The target is a corrinoid adenosyltransferase from the Parcubacteria group, a member of an enzyme family that attaches an adenosyl group to the cobalt of vitamin B12 and its relatives.

Target sequence: MALFYTGKGDKGKSKVGKKQMDKGSFEAELLGMLDELNSLLGLIKSQKELPKDLRKHLGGVQEKIFIIQAHIAALIFKGKESARITKGHIKELEAIIEALEKEIEPAKKFVISGEHEVSAWLDYARAVTRKVEREVVRFKKKKEVSPETVAFLNRLSSFLFALARSEMKKSGKKEKHPKYK

The site combines a helical surface, including L31, D35, F66 and Q69, with strands around V16 and lysine-bearing loops around K18 and K80. The binder is a 70-residue miniprotein that lays its third helix across this surface, while its second helix meets the loops.

Starting binder sequence: DLDYELGFDEENMKLVESFIEYARKKKGVSDDDIPDFFLDAADEFPPELKRLFLKAQILYMVLFTRALLQ

In silico complex, binder last:
């Protein structure tokens, strides 16, 4: 894959073929944040002793983030695209969220992350997802981002929250909440 | 909907490299046109090969954006 790097981006701009991008641009930041989210999900997925079902869920989400990355890139560079997020993809997340909510009955208080390692990683991934969602919504003001893309990112943050609470419950450790003093 | 089995493992990277070489050497496609070429070519092939071209296109777009951001 050496054909995808050159070192020429050192001057704050980069070029591949005839395509050029200012590395300080909003579009560059958005593409970078999407890649960061996908990489973070991969990091969590690779954790030692991760439950099999959680690994499968995170892998499935990474598939959808790749689709979103390609969709956003196509909008930025005016290219064709092969796939978009579907309502079915969103319904898959919703079904899992609903099952988890019946099991764990989420707390109505804010949660302080850090009591269980996998749960804490999922909380971090949730925060990154929310950042990505905000920036995709900003981008939608300029380009025709599919409504399903935005909805999927929104549901994904809820999905990661539910997974984090589920992993916390399975660990037997107690959640901590702000004391507001 | 289609499960593309996306990711940057060794098998997928070999796939992307092979499809890029096909576009460049066999069809003379410029780098700027490679992702559109994969989509157009996908329409010419049976479902199994179509899926591989679509997979290669998605992975190529992600690699392309990574190269632009380095």
């Amino acid at each position: 894959m050496a054909l995808f790097y050159t070192g020429k981006g050192d001057k704050g701009k980069s070029k591949v073929g005839k395509k050029q991008m200012d590395k300080g641009s909003f579009e560059a930041e958005l593409l970078g944040m999407l890649d960061e989210l996908n990489s973070l999900l991969g990091l969590i997925k690779s954790q030692k002793e991760l439950p099999k079902d959680l690994r499968k869920h995170l892998g499935g989400v990474q598939e959808k983030i790749f689709i979103i990355q390609a969709h956003i890139a196509a909008l930025i560079f005016k290219g064709k695209e092969s796939a978009r997020i579907t309502k079915g993809h969103i319904k898959e997340l919703e079904a899992i969220i609903e099952a988890l909510e019946k099991e764990i009955e989420p707390a109505k208080k804010f949660v302080i992350s850090g009591e269980h390692e996998v749960s804490a990683w999922l909380d971090y991934a949730r925060a990154v997802t929310r950042k990505v969602e905000r920036e995709v919504v900003r981008f939608k003001k300029k380009k025709e981002v599919s409504p399903e893309t935005v909805a999927f990112l929104n549901r994904l943050s809820s999905f990661l929250f539910a997974l984090a609470r589920s992993e916390m419950k399975k660990s037997g450790k107690k959640e901590k909440h702000p004391k507001y003093k | 909907d289609l499960d593309y089995e996306l990711g940057f493992d060794e098998e997928n990277m070999k796939l992307v490299e092979s499809f890029i070489e096909y576009a460049r050497k066999k069809k003379g496609v410029s780098d700027d046109d490679i992702p559109d070429f994969f989509l157009d070519a996908a329409d010419e092939f049976p479902p199994e090969l179509k899926r591989l071209f679509l997979k290669a296109q998605i992975l190529y777009m992600v690699l392309f954006t990574r190269a632009l951001l380095q």

All complexes described here are modeled, and all outcomes are predictions drawn from those models, not measurements. Each round mutates the current lead, initially the starting design, and is compared with it.

## Round 1: Y4F/L63V

The pair Y4F/L63V ranks worse. In the lead, binder Y4 lies in the opening loop and only grazes target E63 and A83, while binder L63, in helix 3, rests on target F4. The mutations remove a hydroxyl and shorten a hydrophobic side chain. Valine may reach F4 less well, but the variant has no reliable pose in which to check.

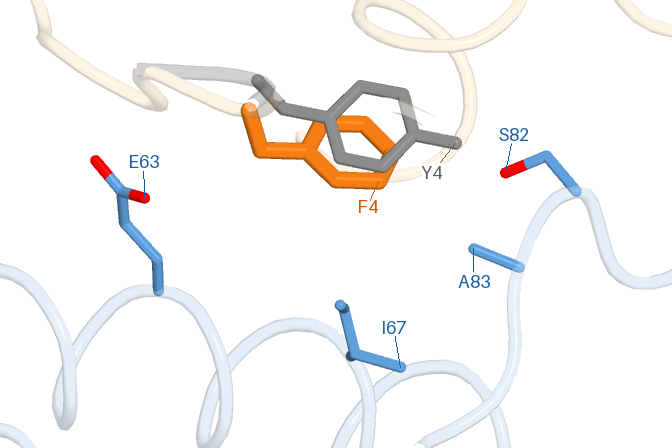
Y4F near target E63, I67, S82 and A83, with the old side chain gray, the new one orange and target residues blue. Dashes in these pictures mark polar contacts in a single prediction; some don't hold up in repeat predictions, and the text doesn't count them.

## Round 2: D1T/L68H

D1T/L68H comes out far behind in the prediction. Binder D1 has no persistent contact, whereas L68, near the end of helix 3, nestles against target K15, V16 and F77 and hydrogen-bonds to S14 through its backbone. A polar ring plausibly suits this largely nonpolar niche poorly, although the variant's placement is uncertain and both positions change.

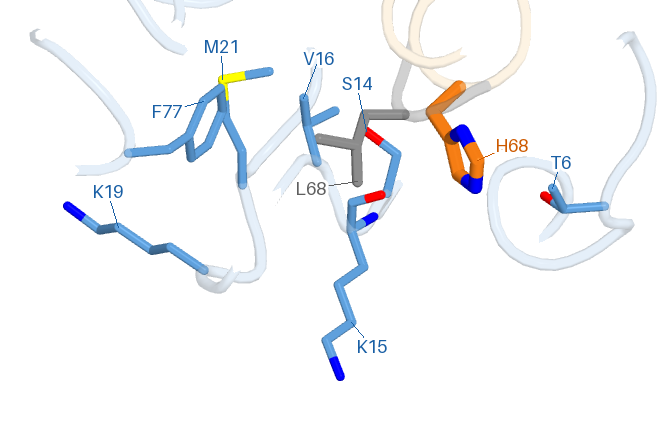
L68H beside target S14, K15, V16 and F77.

## Round 3: F64L/L68F

F64L/L68F is predicted to weaken binding. Binder F64, in helix 3, covers target V16, K19 and F77, but leucine there merely brushes V16. The new F68 leaves the old leucine's partners for target M21 and A28, and the S14 hydrogen bond disappears. Binder D32 also loses target K18. The exchange preserves composition, which suggests that shape matters here as well as hydrophobicity.

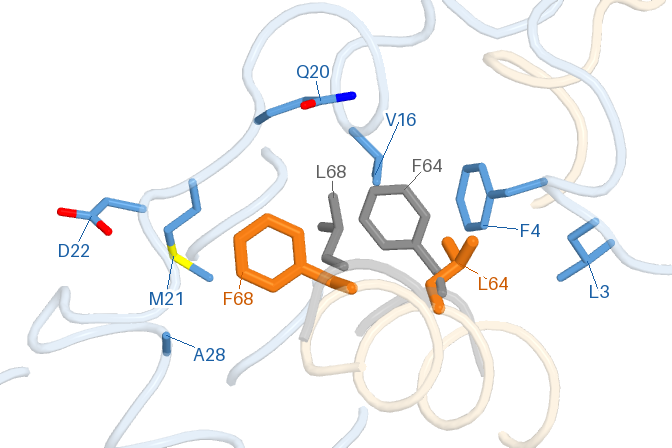
F64L and L68F with target V16, M21 and A28 among the surrounding residues.

## Round 4: L39D/L68M

With L39D/L68M the ranking is essentially unchanged, so the lead stays. Binder M68 keeps the leucine's contacts and extends to target Q20 and M21, as a flexible, nonpolar chain can. In helix 2, D39 trades packing on target K80, E81 and S82 for contact with G79 and a salt bridge to K19. Binder D33 and D36 also gain salt bridges, while hydrogen bonds to the target backbone at K18 and K80 are lost. Gains and losses may roughly cancel.

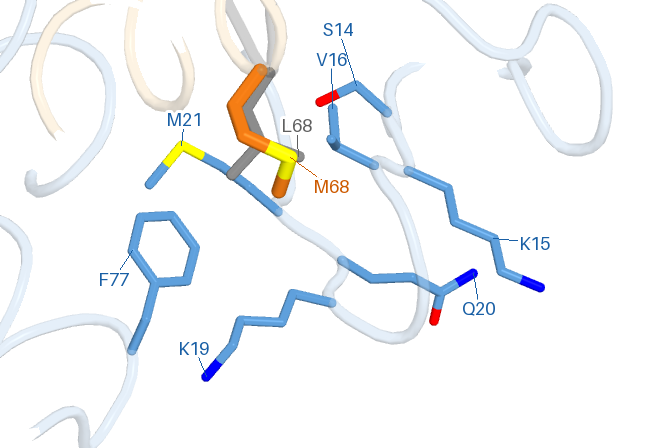
L68M among target K15, V16, Q20, M21 and F77.

## Round 5: I58P/T65I

The prediction treats I58P/T65I as severely damaging. Both positions lie in helix 3, where I58 contacts target F66 and T65 contacts target L31. Proline lacks the amide hydrogen used in helical hydrogen bonding and may distort this stretch, while isoleucine adds bulk against L31. No dependable pose emerges to distinguish these possibilities.

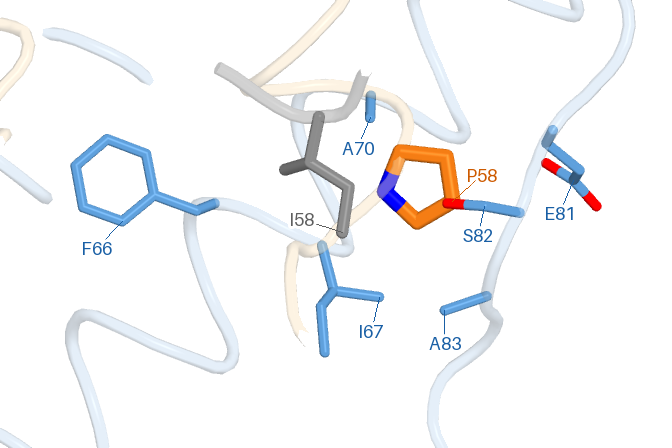
I58P laid onto the earlier design's pose, near target F66, I67 and A70.

## Round 6: D1Y/D3N

D1Y/D3N ranks below the lead. Binder D1 has no steady partner, and D3 sits close to the like-charged target E63. Neutralizing D3 might be expected to relieve repulsion, yet the variant cannot be placed with confidence. The known contacts do not explain the decline.

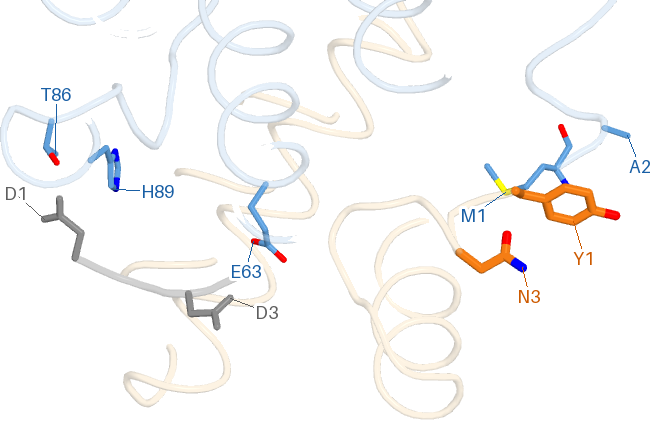
D1Y and D3N laid onto the earlier design's pose, near target E63, T86 and H89.

## Round 7: D1N/D32L

For D1N/D32L, predicted binding is much weaker. Binder D32, in helix 2, lies against target G17 and K18 and hydrogen-bonds to the K18 backbone. A leucine side chain offers neither a hydrogen bond nor a negative charge to this lysine-rich turn. That is a plausible cost, though the pose is unresolved and D1N may contribute.

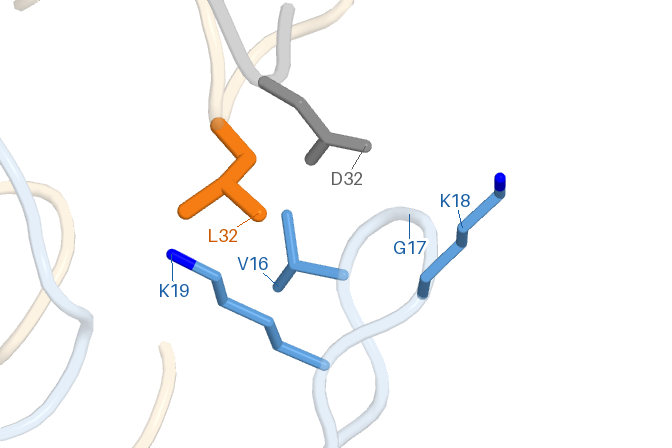
D32L beside target V16, G17, K18 and K19.

## Round 8: D1E/L68T

D1E/L68T falls behind in the prediction. The first mutation keeps the charge of a binder residue with no regular partner. The second puts a short, polar side chain where leucine reaches target K15, V16 and F77. Threonine probably fills that space less well, but the model gives no trustworthy pose to confirm it.

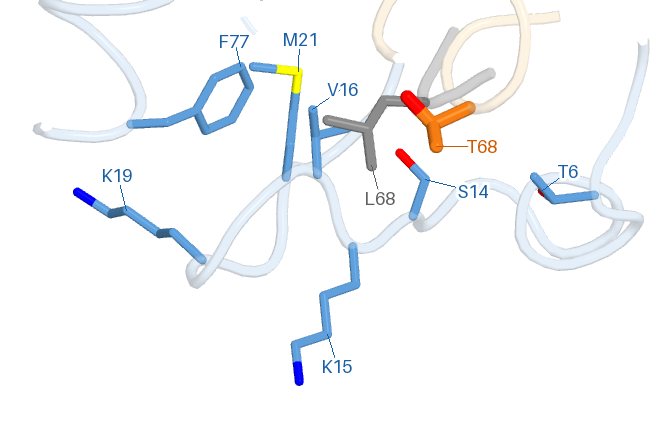
L68T near target S14, K15, V16 and F77.

## Round 9: D40N/V62P

D40N/V62P ranks far better and becomes the current lead. In helix 2, binder D40 had a salt bridge with target K80; the neutral N40 instead lies against that lysine and hydrogen-bonds to its backbone. In helix 3, P62 retains valine's contact with target F66 but loses Q69.

Elsewhere, binder D33 gains a salt bridge with target K18, D32 now bonds to K18 backbone to backbone, and D3 is no longer close to target E63. Binder D36 gives up its hydrogen bond to K80. Helix 2 may be better seated against the loops, but neither mutation can be credited alone.

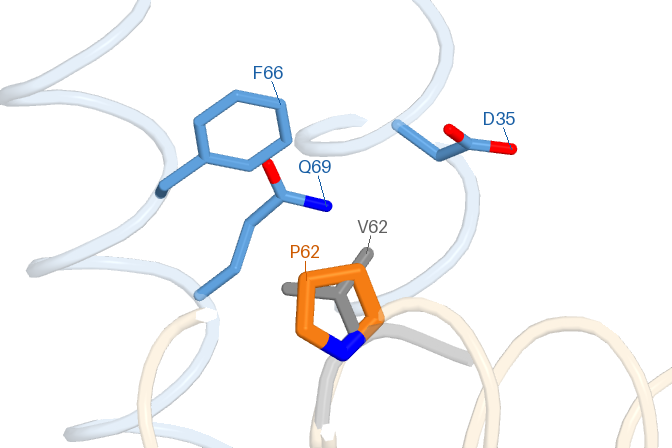
V62P near target D35, F66 and Q69.

## Round 10: E5D/P62V

E5D/P62V is predicted to strengthen binding further, making this the current lead, with N40 retained. Restored binder V62 touches both target F66 and Q69 again, and binder P35 gains contact with target K19. In the opening loop, E5 had scarcely touched target E63, while D5 sits near its like charge, hardly an obvious benefit. Recovered packing and a more regular helix could explain the gain, though E5D is not tested separately. The proline is evidently dispensable.

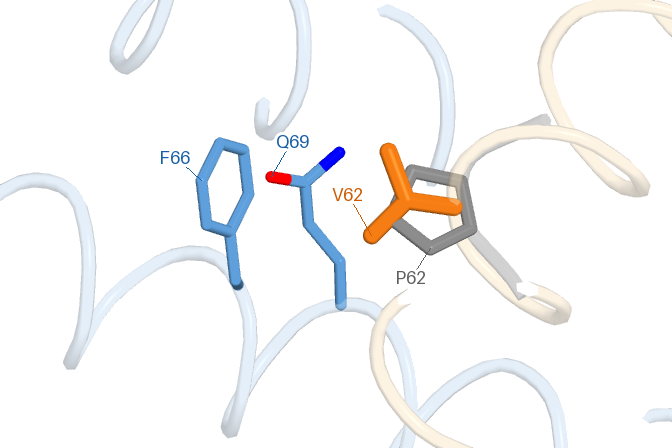
P62V beside target F66 and Q69.

## Round 11: D1E/D33S

D1E/D33S is predicted to be tolerated, ranking about level, and is not carried forward. Binder D1 hydrogen-bonds to target T86 in the current lead, and E1 loses that link. S33 gives up the salt bridge with target K18 and hardly reaches it, while binder A42 gains contact with target E81. Neither lost interaction appears essential.

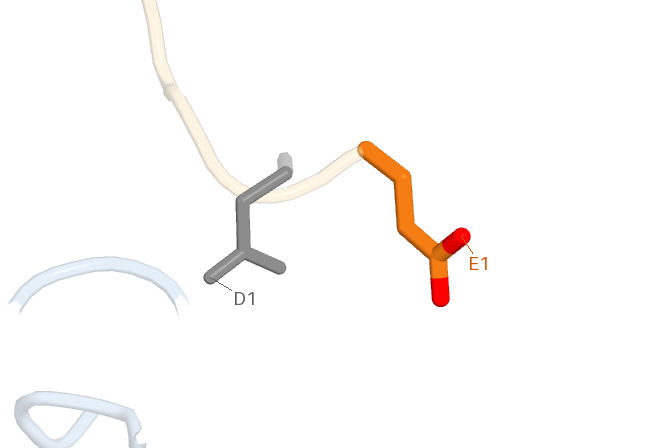
D1E with the old binder laid onto the new pose, where no target residue is close enough to be drawn.

## Round 12: M13L/V62T

The M13L/V62T variant ranks worse. Binder M13, in helix 1, only skims target L3, and leucine makes no lasting contact. T62 holds on to target F66 but loses Q69. Threonine resembles valine in shape, with a hydroxyl replacing a methyl, so added polarity beside the aromatic ring may be the cost. M13L could also affect the binder's own packing.

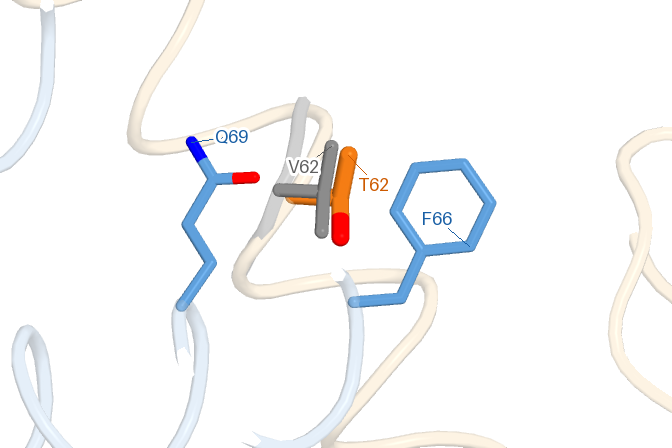
V62T next to target F66 and Q69.

## Round 13: L54E/T65W

L54E/T65W is predicted to weaken binding sharply. Both mutations are in helix 3. Binder L54 rests on target S82, but glutamate finds no stable partner. W65 keeps target L31 and adds D35 and Q69, while binder V62 loses Q69. Despite new contacts from binder D5 and P35 as well, the large indole may crowd the interface, or the lost leucine packing may dominate.

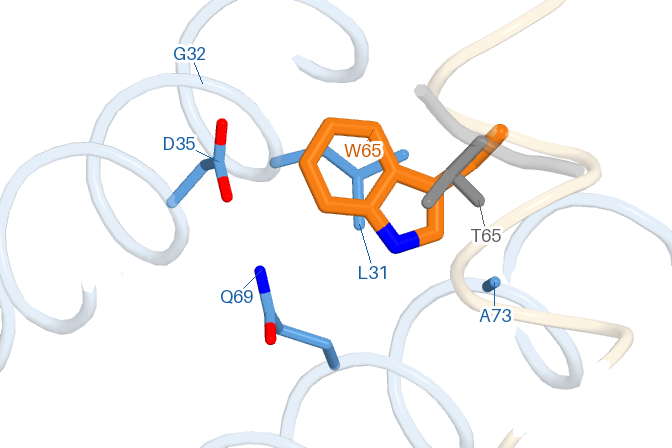
W65 in place of T65, among target L31, G32, D35, Q69 and A73.

## Round 14: D43E/V62A

D43E/V62A comes out behind in the prediction. In helix 2, binder residue 43 remains acidic and close to target E81. A62 still touches target F66 but no longer reaches Q69, and binder I58 loses target A70. Although binder A42 picks up E81, thinner packing along helix 3 is a reasonable explanation.

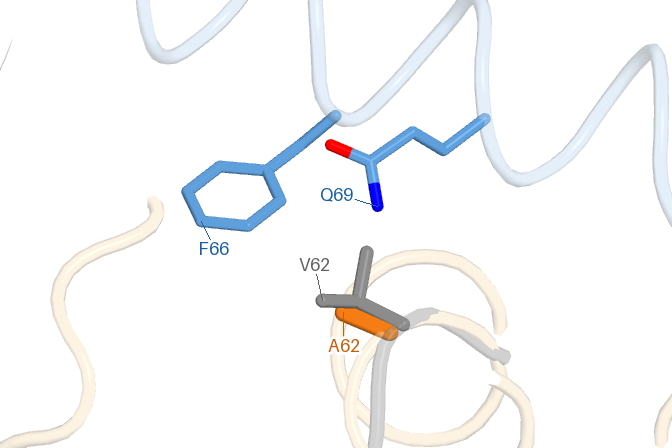
V62A facing target F66 and Q69.

## Round 15: L39A/L68A

L39A/L68A ranks far worse. In the current lead, binder L39 contacts target A74, F77 and G79 and shares a backbone hydrogen bond with K80; alanine keeps only F77. A68 loses the S14 hydrogen bond and the packing on S14, K15, V16 and F77, just grazing target K23. Binder D32 also loses its G17 contact and its backbone bond to K18. New contacts from binder P35 and A42 apparently cannot compensate for trimming both leucines.

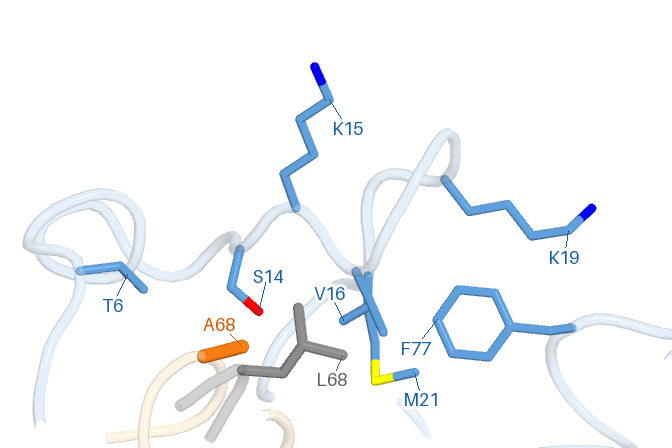
L68A near target S14, K15, V16 and F77.

## What the target wants

The best design is the lead from round 10. It differs from the start by E5D/D40N, ranks far better and has a confidently modeled interface.

Final binder sequence: DLDYDLGFDEENMKLVESFIEYARKKKGVSDDDIPDFFLNAADEFPPELKRLFLKAQILYMVLFTRALLQ

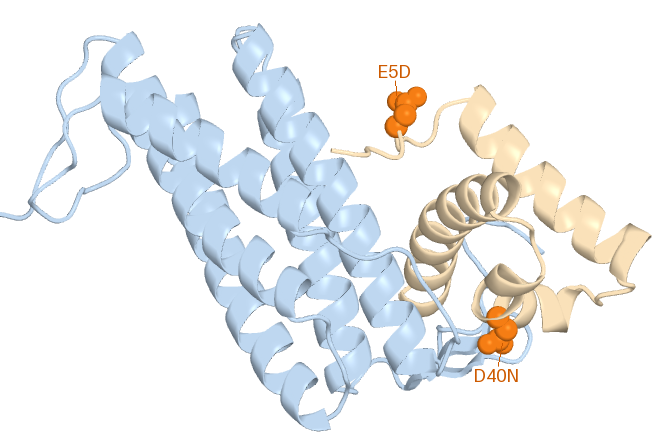
The final complex, with the target pale blue, the binder pale orange and side chains that differ from the start shown as orange spheres.

The predictions favor a closely fitted, largely hydrophobic face on binder helix 3. Because mutations come in pairs, the preferences at individual positions remain inferences. Position 68 suits a medium-sized aliphatic chain, leucine or perhaps methionine, against target K15, V16 and F77, with aromatic F64 alongside. I58 and V62 cover target F66, compact T65 meets L31, and L54 and L63 reach S82 and F4. Binder M61, L69 and the salt bridge from R66 to target D35 extend this face, but are untested.

On helix 2, the favored arrangement has acidic D32 beside target K18, L39 against A74 and F77, and N40 hydrogen-bonded to the K80 backbone. Aspartate at 39 is tolerated together with M68 in the starting design, and the D33 salt bridge appears optional.

The predictions argue against short, polar or aromatic replacements at 68, alanine or threonine at 62, and leucine at 32. They also disfavor proline at 58 paired with isoleucine at 65, and glutamate at 54 paired with tryptophan at 65. Added bulk or extra salt bridges alone do not assure a better ranking.